Mutating a nanobody against a DUF7352 domain-containing protein

An arginine on a strand stood out in this site on the DUF7352 domain-containing protein, the rest of which consisted of loops, one rich in proline, and a largely acidic helix. All structures and binding effects described here were computed, and none was measured. Residues are numbered sequentially along each chain, without an antibody numbering scheme.

Target sequence: MKTVHKFKLNSDGELNRIALREGYRVIKSDFIVSEKAVFIWVEQPLNVTAGEVTGYFRVVRSGQPIPPAYRHVDTALDEFTPEAYHVYEVPEELAQKELNEDAA

Starting nanobody: QVQLVESGGGLVQAGGSLRLSCAASGYTGRLEIMGWYRQAPGKERELVAGIYRLDDSTYYADSVKGRFTISRDNAKNTVYLQMNSLKPEDTAVYYCAAVNLRKYSKMYWGQGTQVTVSS

Co-folded model of the target and the binder:
Amino acid sequence: MKTVHKFKLNSDGELNRIALREGYRVIKSDFIVSEKAVFIWVEQPLNVTAGEVTGYFRVVRSGQPIPPAYRHVDTALDEFTPEAYHVYEVPEELAQKELNEDAA
Amino acid sequence: QVQLVESGGGLVQAGGSLRLSCAASGYTGRLEIMGWYRQAPGKERELVAGIYRLDDSTYYADSVKGRFTISRDNAKNTVYLQMNSLKPEDTAVYYCAAVNLRKYSKMYWGQGTQVTVSS
């Protein structure tokens, strides 16, 4: 059995850390004008045997360079500006390396 | 604030080589990605090559793969673009760029250096 939850992302380039269940899948992103924010909808298992993991995401803008190991998830459009917000998943190893440098 | 200064541009015959340099100074945070963009007259600025600090991974545009090499000197906060087997199509203004991926993703730009490849 599965469910879908909505999560707000920081779109300023910050590393987003989201508590999720193992086996999650991002199914959509959108830009909500009234919130001035990118959201993702994440499909997740409901079964008690699914472990907890952290999903790592970064929102990038068109023309910005992107580390090669990042995986594109979806792109949210603000059709009025217009603007595109590209959602990337950050590999856990790189996310942890970044976070460890912040703690130092 | 961050300042990026390019050097090494010029005029070269097709098949020749140039080495661009970009020195970074005055940073107030981490520059996670440094790289090179180019803009030819009448065209949009395009990413040519980049290097990521955390894992030294590199990116190259398809049009320059095998001909251009990006490298970094950790001691000098300097990136280089070695351009070999130059073609007239490589003629452009080349811009050094740097990105702080943290807090308000910021692009920093150099002034640009002209590269002209004659046939």
């Amino acid at each position: 059995m599965k469910t879908v939850h909505k999560f707000k992302l920081n779109s300023d380039g910050e590393l987003n850390r989201i508590a999720l269940r193992e086996g999650y899948r991002v199914i959509k992103s959108d830009f909500i004008v009234s919130e001035k924010a990118v959201f993702i909808w994440v499909e997740q298992p409901l079964n008690v045997t699914a472990g907890e993991v952290t999903g790592y995401f970064r929102v990038v803008r068109s023309g910005q360079p992107i580390p090669p190991a990042y995986r594109h998830v979806d792109t949210a459009l603000d059709e009025f500006t217009p603007e595109a917000y590209h959602v990337y998943e950050v590999p856990e190893e790189l996310a942890q390396k970044e976070l460890n440098e912040d703690a130092a | 604030q961050v300042q990026l200064v390019e050097s090494g541009g010029g005029l070269v015959q097709a098949g020749g080589s140039l080495r661009l340099s970009c020195a970074a100074s005055g940073y107030t945070g981490r520059l996670e990605i440094m790289g090179w963009y180019r803009q030819a007259p009448g065209k949009e600025r395009e990413l040519v090559a980049g290097i990521y600090r955390l894992d030294d991974s590199t990116y190259y545009a398809d049009s320059v793969k095998g001909r251009f090499t990006i490298s970094r000197d950790n001691a000098k906060n300097t990136v280089y673009l070695q351009m070999n087997s130059l073609k007239p199509e490589d003629t452009a203004v080349y811009y050094c760029a740097a990105v702080n991926l943290r807090k308000y993703s910021k692009m920093y730009w150099g002034q640009g250096t002209q590269v002209t490849v004659s046939s």

In the starting model, the binder's CDR1 and CDR2 met the target's helix, from Leu94 to Asp102, and its proline loop, from Pro65 to Pro68. CDR3 reached the target's Arg58, Asp12 and Glu14 as well. All mutations were in the binder, each candidate was built on the current lead, and the starting nanobody held that role first.

The first candidate, Leu54Trp/Arg102Asn, was predicted to bind far less tightly than the current lead. In CDR2, Leu54 had rested against the target's Glu98 and made a backbone hydrogen bond to Lys97. In CDR3, Arg102 had formed salt bridges with the target's Glu98 and Asp102. The variant could not be placed reliably, and either the bulky indole or the lost charge may have been responsible.

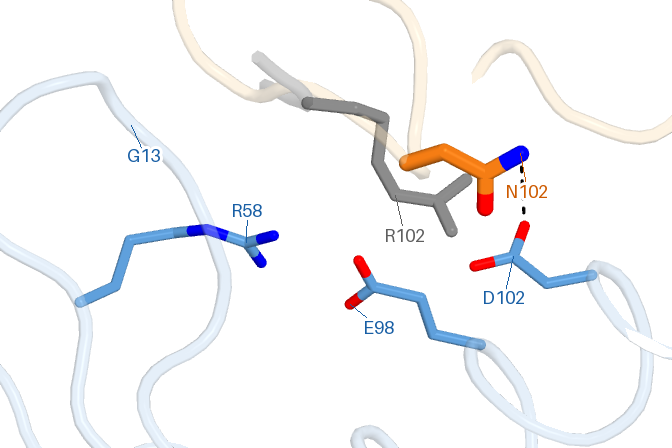
Arg102Asn near the target's Gly13, Arg58, Glu98 and Asp102, with the old side chain in gray, the new one in orange and target residues in blue. Dashes in these pictures mark polar contacts in a single prediction; the text follows the consensus of the predictions, so the two can differ.

Swapping in Thr58Phe/Leu101Glu left a much weaker predicted binder. The binder's Thr58 had only grazed the target's Pro68, while its Leu101 lay against the target's Arg58 and Pro67. No dependable model of the complex emerged. Glutamate might seem a natural partner for arginine, but it may have suited this partly nonpolar spot poorly; the phenylalanine's share of the loss was unknown.

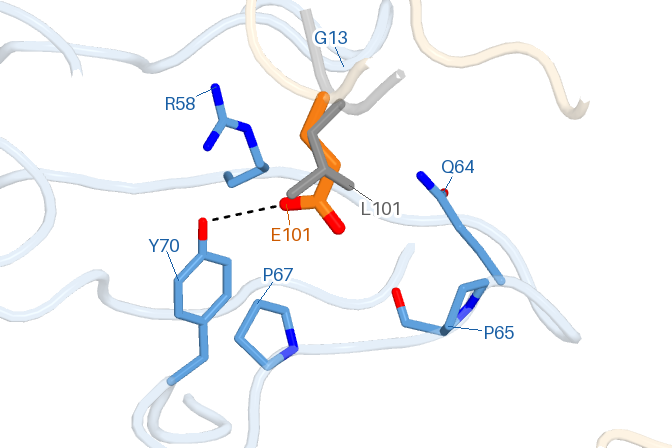
Leu101Glu with the target's Arg58, Pro65, Pro67 and Tyr70.

Between the current lead and Leu54Lys, the prediction favored the lead by a wide margin. The variant's position on the target was uncertain. Since this mutation came alone, it showed that nearby glutamates were not enough to make a positive charge welcome at position 54. Leucine's particular shape probably fitted the helix surface at the target's Lys97 and Glu98 better.

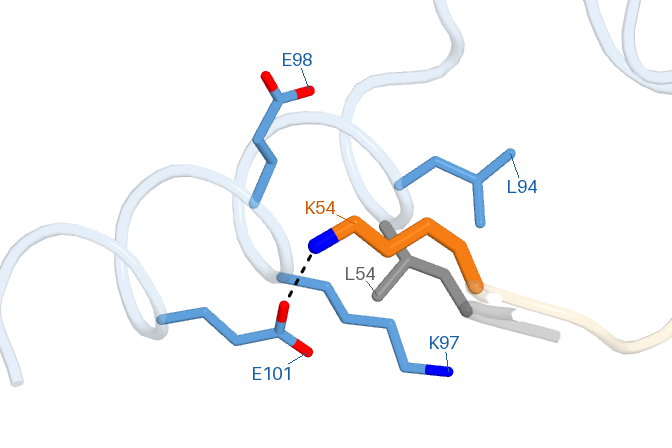
Leu54Lys beside the target's Leu94, Lys97, Glu98 and Glu101.

Predicted affinity was compromised by Lys103Asn. This CDR3 lysine had leaned on the target's Glu14 and hydrogen-bonded to it through the backbone. Asparagine gave no trustworthy binding geometry, which suggested that a long, positive side chain was useful beside the acidic loop carrying Asp12 and Glu14.

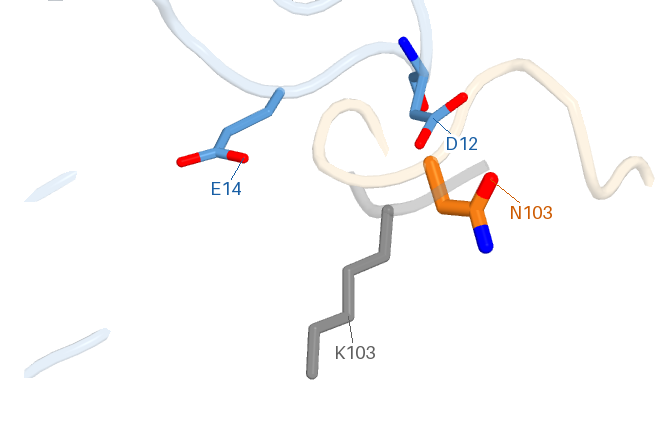
Lys103Asn next to the target's Asp12 and Glu14.

With Tyr52Trp/Arg102Leu, computed binding moved sharply downward. Tyr52 in CDR2 had sat against the target's Pro67 and Leu94, spanning the proline loop and the helix. Tryptophan may have been too large there, and leucine could not replace the two salt bridges of Arg102. Without a reliable complex, the two effects could not be separated.

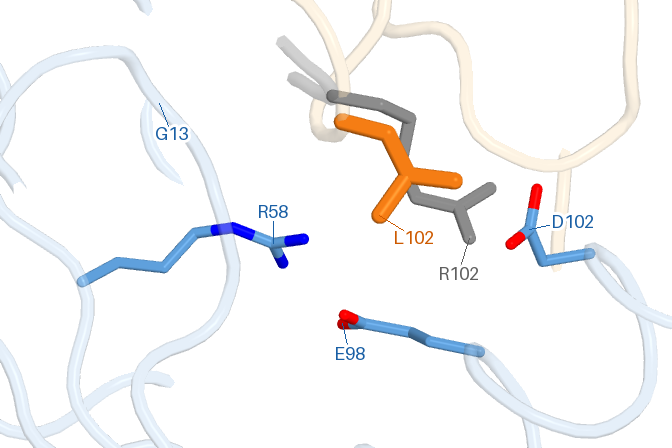
Arg102Leu among the target's Gly13, Arg58, Glu98 and Asp102.

The Tyr104Asn variant was expected to bind about as tightly as the current lead. Tyrosine at this CDR3 position had packed against the target's Asp12. Asparagine kept that contact and added a hydrogen bond between the two backbones, so the ring appeared dispensable in this setting. The lead was left unchanged.

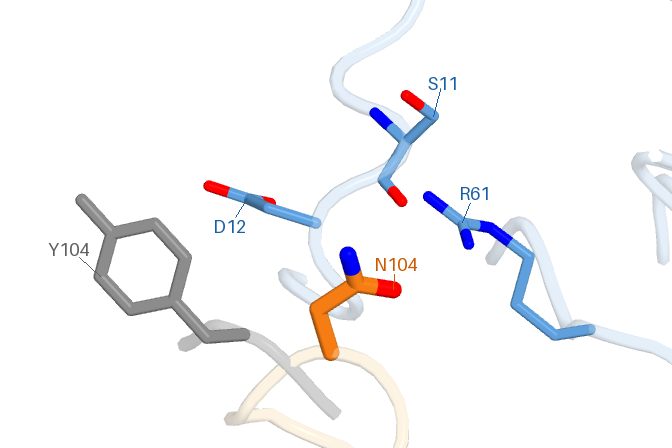
Tyr104Asn with the target's Ser11, Asp12 and Arg61.

Introducing Ile33Phe/Leu101Arg gave a weaker binder in the prediction. Ile33 in CDR1 had covered the target's Pro65, Ile66 and Pro67, a nonpolar stretch suited to an aliphatic side chain. The variant found no well-defined placement. The ring may have crowded that loop, or the new arginine may have been repelled by the target's Arg58.

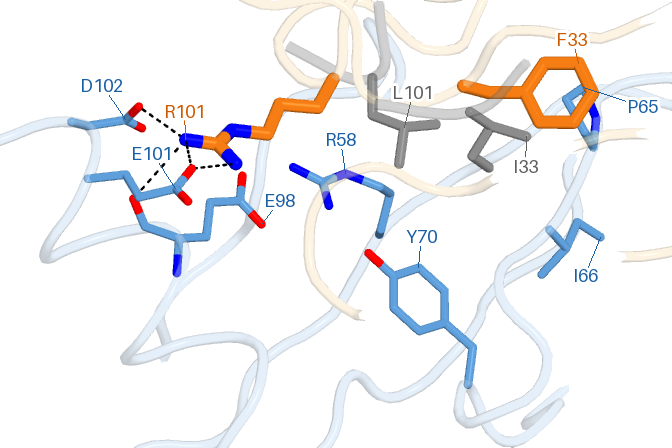
Leu101Arg and Ile33Phe with target residues including Arg58, Pro65, Ile66 and Tyr70.

Set against Ile33Glu/Leu54Arg/Ser57Gly, the current lead was by far the better predicted binder. The mutations put charges in place of two hydrophobic contacts, one with the target's proline loop and one with its helix, and removed the CDR2 serine side chain that touched the target's Pro68. Each was a plausible cost, but the modelled complex was too uncertain to assign blame.

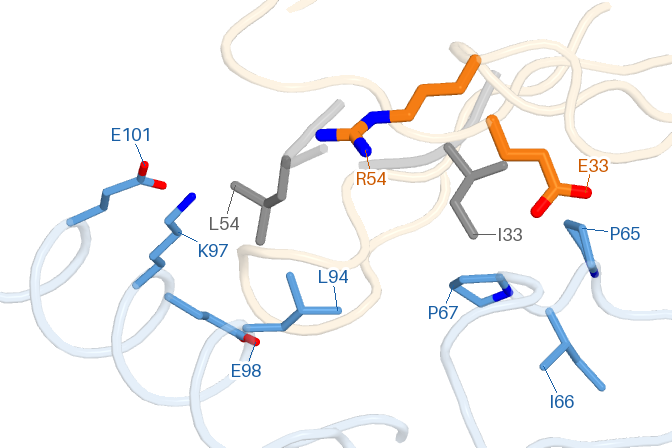
Ile33Glu and Leu54Arg near the target's Pro65, Pro67, Lys97 and Glu98.

For Tyr52Trp/Leu54Ile/Asp55Pro, predicted affinity was severely reduced. All three CDR2 residues had touched the target's helix, with Tyr52 and Asp55 both on Leu94. A larger ring, a branch closer to the backbone and a rigid proline could each have distorted this short loop, and no credible bound arrangement was found.

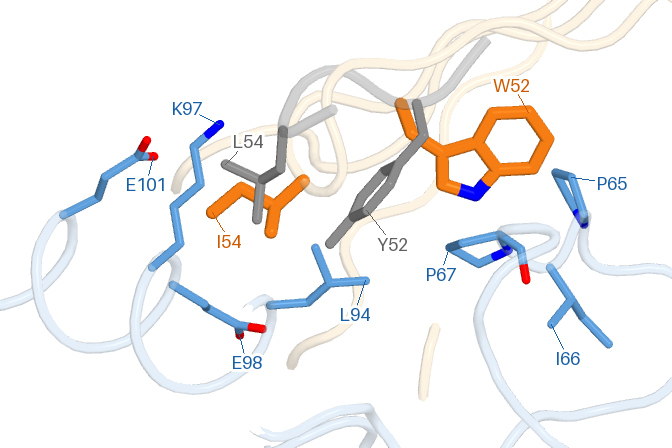
Leu54Ile and Tyr52Trp with the target's Pro67, Leu94, Lys97 and Glu98.

Leu31Lys/Ser57Thr/Leu101Met moved computed binding upward and became the current lead. Leu31 in CDR1 had made no lasting contact, whereas lysine lay along the target's Glu98 and Glu101, hydrogen-bonded to the Glu98 backbone and formed a salt bridge with Asp102. Thr57 touched the target's Pro68 as serine had. Met101, flexible and uncharged, packed against the target's Arg58 and Tyr70 and made a backbone hydrogen bond to Arg58.

Elsewhere, the binder's Tyr52 gained a hydrogen bond to the target's Glu98, and Tyr104 reached Gly13 and Val60. The binder's Arg30 lost its salt bridge to Asp102 and its hydrogen bond to the Glu101 backbone, and Arg53 lost its salt bridge to Glu101. The new contacts apparently outweighed these losses, though no single mutation could be credited.

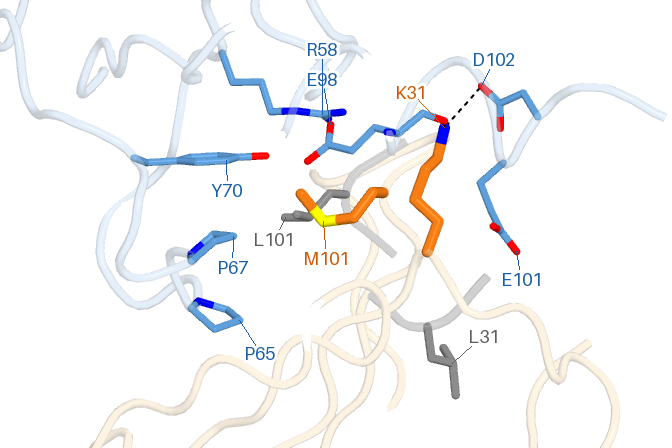
Leu101Met and Leu31Lys with the target's Arg58, Tyr70, Glu98, Glu101 and Asp102.

The Thr57Pro variant was modelled as binding far less tightly than this lead. The position had been in contact with the target's Pro68 as either serine or threonine, but with proline the complex could not be modelled with any certainty. Proline removes both the hydroxyl and the backbone NH and restricts the chain, so it may have upset the shape of CDR2.

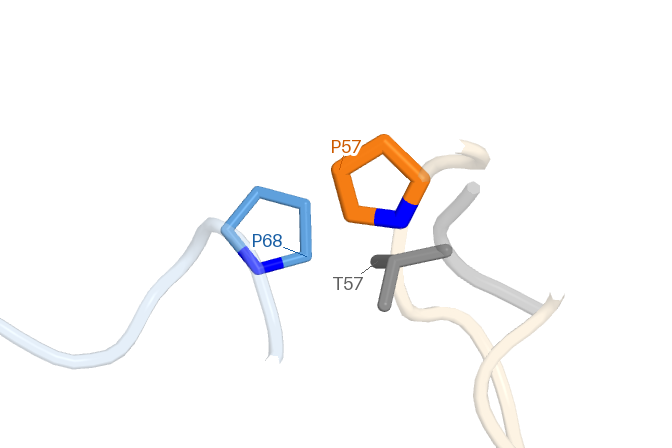
Thr57Pro beside the target's Pro68.

Swapping in Tyr104Asn, now on the lead carrying Lys31, Thr57 and Met101, produced a stronger predicted binder, which was carried forward. Tyrosine had touched the target's Gly13, Arg58, Val60 and Pro65, with hydrogen bonds involving Gln64 and Pro65. Asparagine traded all of these for one backbone-to-backbone hydrogen bond with the target's Asp12.

The binder's Arg30, Ile33 and Asp55 picked up contacts with the target's Glu101, Ile66 and Leu94 respectively, while its Leu47 left Pro65 and its Ser105 lost a hydrogen bond to Asp12. The smaller residue perhaps let the nanobody settle differently. The same mutation had been neutral earlier, so its value evidently depended on the surrounding sequence.

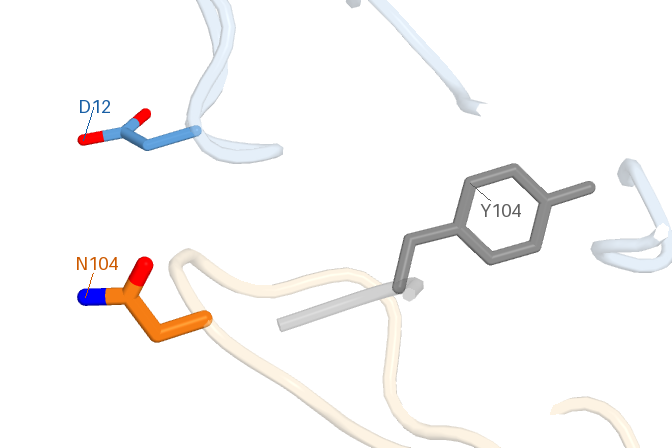
Tyr104Asn at the target's Asp12, with the old binder laid onto the new pose.

Of the current lead and Asp55Leu, the lead was much the better binder by computation. Leucine touched the target's Leu94 just as aspartate had, and the binder's Lys31, Leu54 and Met107 even gained contacts. However, Arg30 lost its backbone hydrogen bond to the target's Glu101, and Thr57 came away from Pro68. These shifts hardly explained so large a drop. Aspartate may have supported the CDR2 turn, or its charge may have suited the target's nearby Lys97.

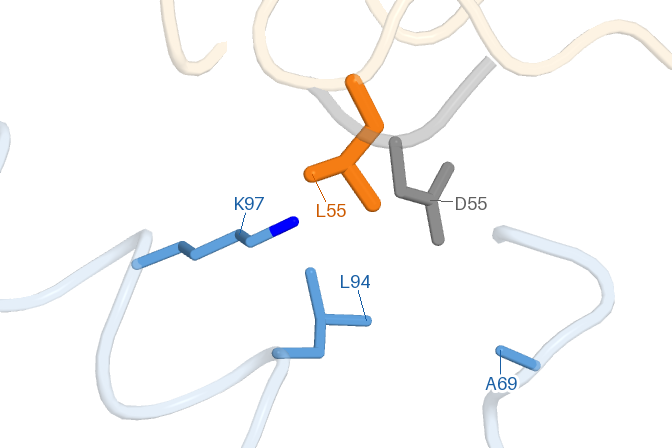
Asp55Leu with the target's Ala69, Leu94 and Lys97.

Predicted affinity improved with Gly29Ser/Val99Ala/Arg102Lys, and all three mutations were kept. Ser29 in CDR1 only brushed the target's Glu101, like glycine before it, and Ala99 in CDR3 retained valine's contact with Pro65. The binder's Arg102 had by then lost its original salt bridges and merely skirted the target's Asp12, Gly13 and Arg58, as did lysine. The one new contact, from the binder's Leu54 to the target's Leu94, left the gain largely unexplained.

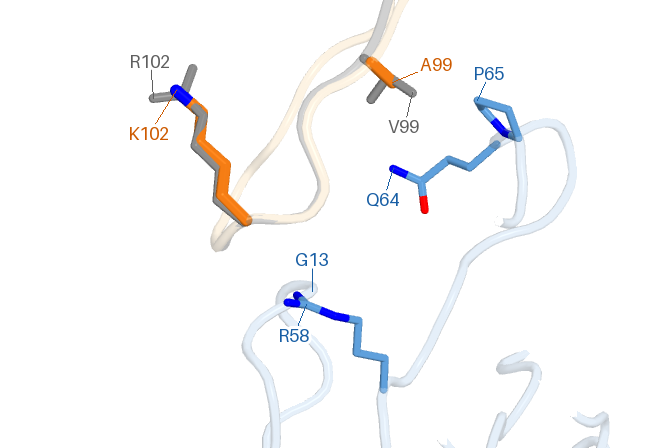
Arg102Lys and Val99Ala near the target's Gly13, Arg58, Gln64 and Pro65.

For Glu32Asn/Asn100Ser, the computed direction was upward, and this candidate became the current lead. Neither position, in CDR1 and CDR3 respectively, held a steady contact before or after. The binder's Leu54 exchanged the target's Leu94 for Glu101. Glu32 had been close to the target's Glu98 in the starting model, so removing its charge may have eased repulsion from the helix, but the contacts did not establish a cause.

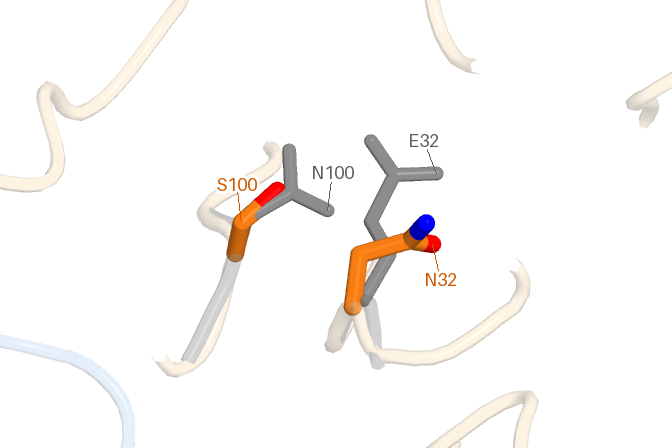
Glu32Asn and Asn100Ser, with no target residue close enough to be drawn.

The Arg30Tyr/Ile33Met/Leu54Trp variant was predicted to hold the target far less tightly than the current lead. Arg30 had engaged the target's Glu101 through packing, a backbone hydrogen bond and a salt bridge, the last of which tyrosine cannot form. Ile33 had rested on the target's Pro65, and Leu54 on Lys97, Glu98 and Glu101. No reliable complex was obtained, and lost charge or altered fit could each have contributed.

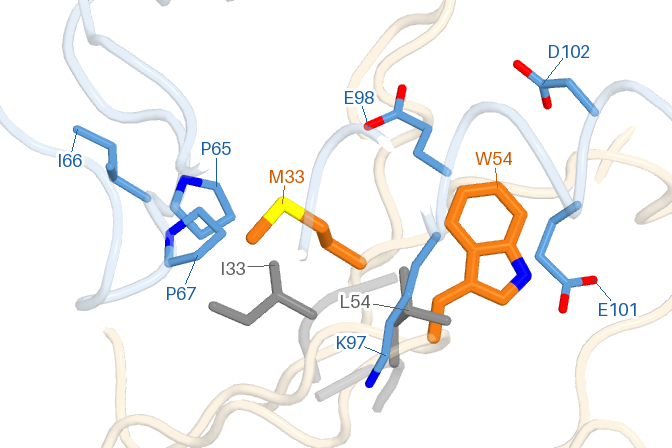
Leu54Trp and Ile33Met with the target's Pro65, Lys97, Glu98 and Glu101.

Putting in Ile33Gln/Tyr52Phe/Asn104Lys left a much weaker binder in the calculation. Glutamine brought a polar group to the target's Pro65, phenylalanine lacked the hydroxyl that could hydrogen-bond to Glu98, and lysine replaced the asparagine whose backbone had paired with Asp12. The variant's placement was unresolved, so the individual costs remained unknown.

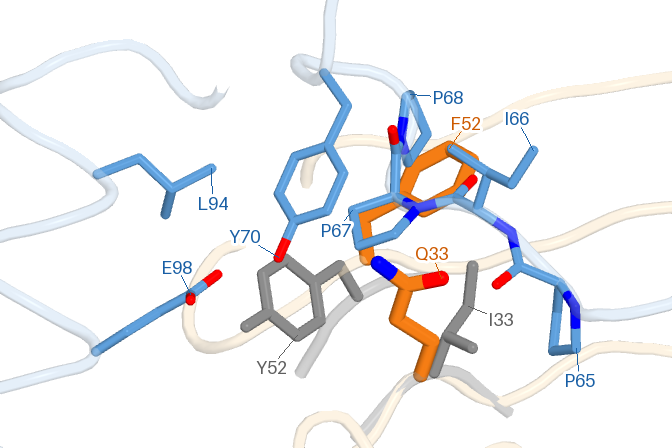
Tyr52Phe and Ile33Gln near the target's Pro65, Pro67, Leu94 and Glu98, with the variant laid onto the earlier design's pose.

The best design overall was the lead that emerged from Glu32Asn/Asn100Ser. It carried Gly29Ser/Leu31Lys/Glu32Asn/Ser57Thr/Val99Ala/Asn100Ser/Leu101Met/Arg102Lys/Tyr104Asn, had a confidently modelled interface and was predicted to bind far better than the starting nanobody.

Final nanobody: QVQLVESGGGLVQAGGSLRLSCAASGYTSRKNIMGWYRQAPGKERELVAGIYRLDDTTYYADSVKGRFTISRDNAKNTVYLQMNSLKPEDTAVYYCAAASMKKNSKMYWGQGTQVTVSS

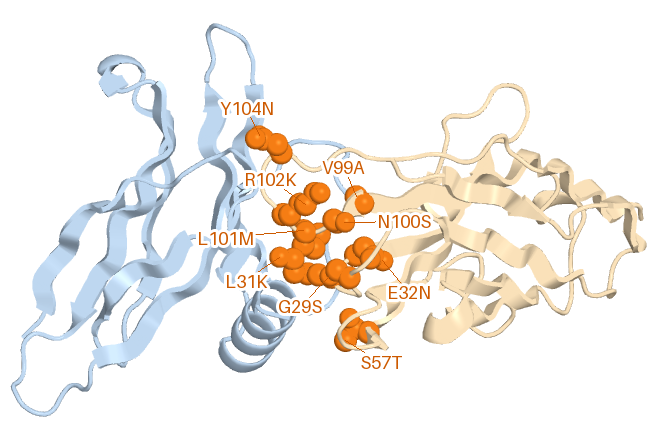
The whole final complex, with the target in pale blue, the binder in pale orange and the side chains that differ from the start as orange spheres.

The predictions favored a binder that met the target's acidic patches with long, positive side chains: Arg30 at Glu101, Lys31 at Asp102 and Lys103 at Asp12. They also favored nonpolar cover for the target's Pro65, from the binder's Ile33, Ala99 and Met107, and an uncharged, flexible Met101 against the target's Arg58, Pro67 and Tyr70. In CDR2, the preferred arrangement had Tyr52 spanning the target's Pro67 and Leu94 while hydrogen-bonding to Glu98, Leu54 on the helix, Asp55 at Leu94 and Thr57 at Pro68. A small, polar Asn104 suited the backbone pairing with the target's Asp12, at least in the later background.

The clearest things to avoid in the binder, each predicted to be harmful alone, were lysine at 54, leucine at 55, proline at 57 and asparagine at 103. Every candidate that replaced Ile33 or Tyr52, or put a charge at binder position 101, also fared worse, although those mutations always came with others.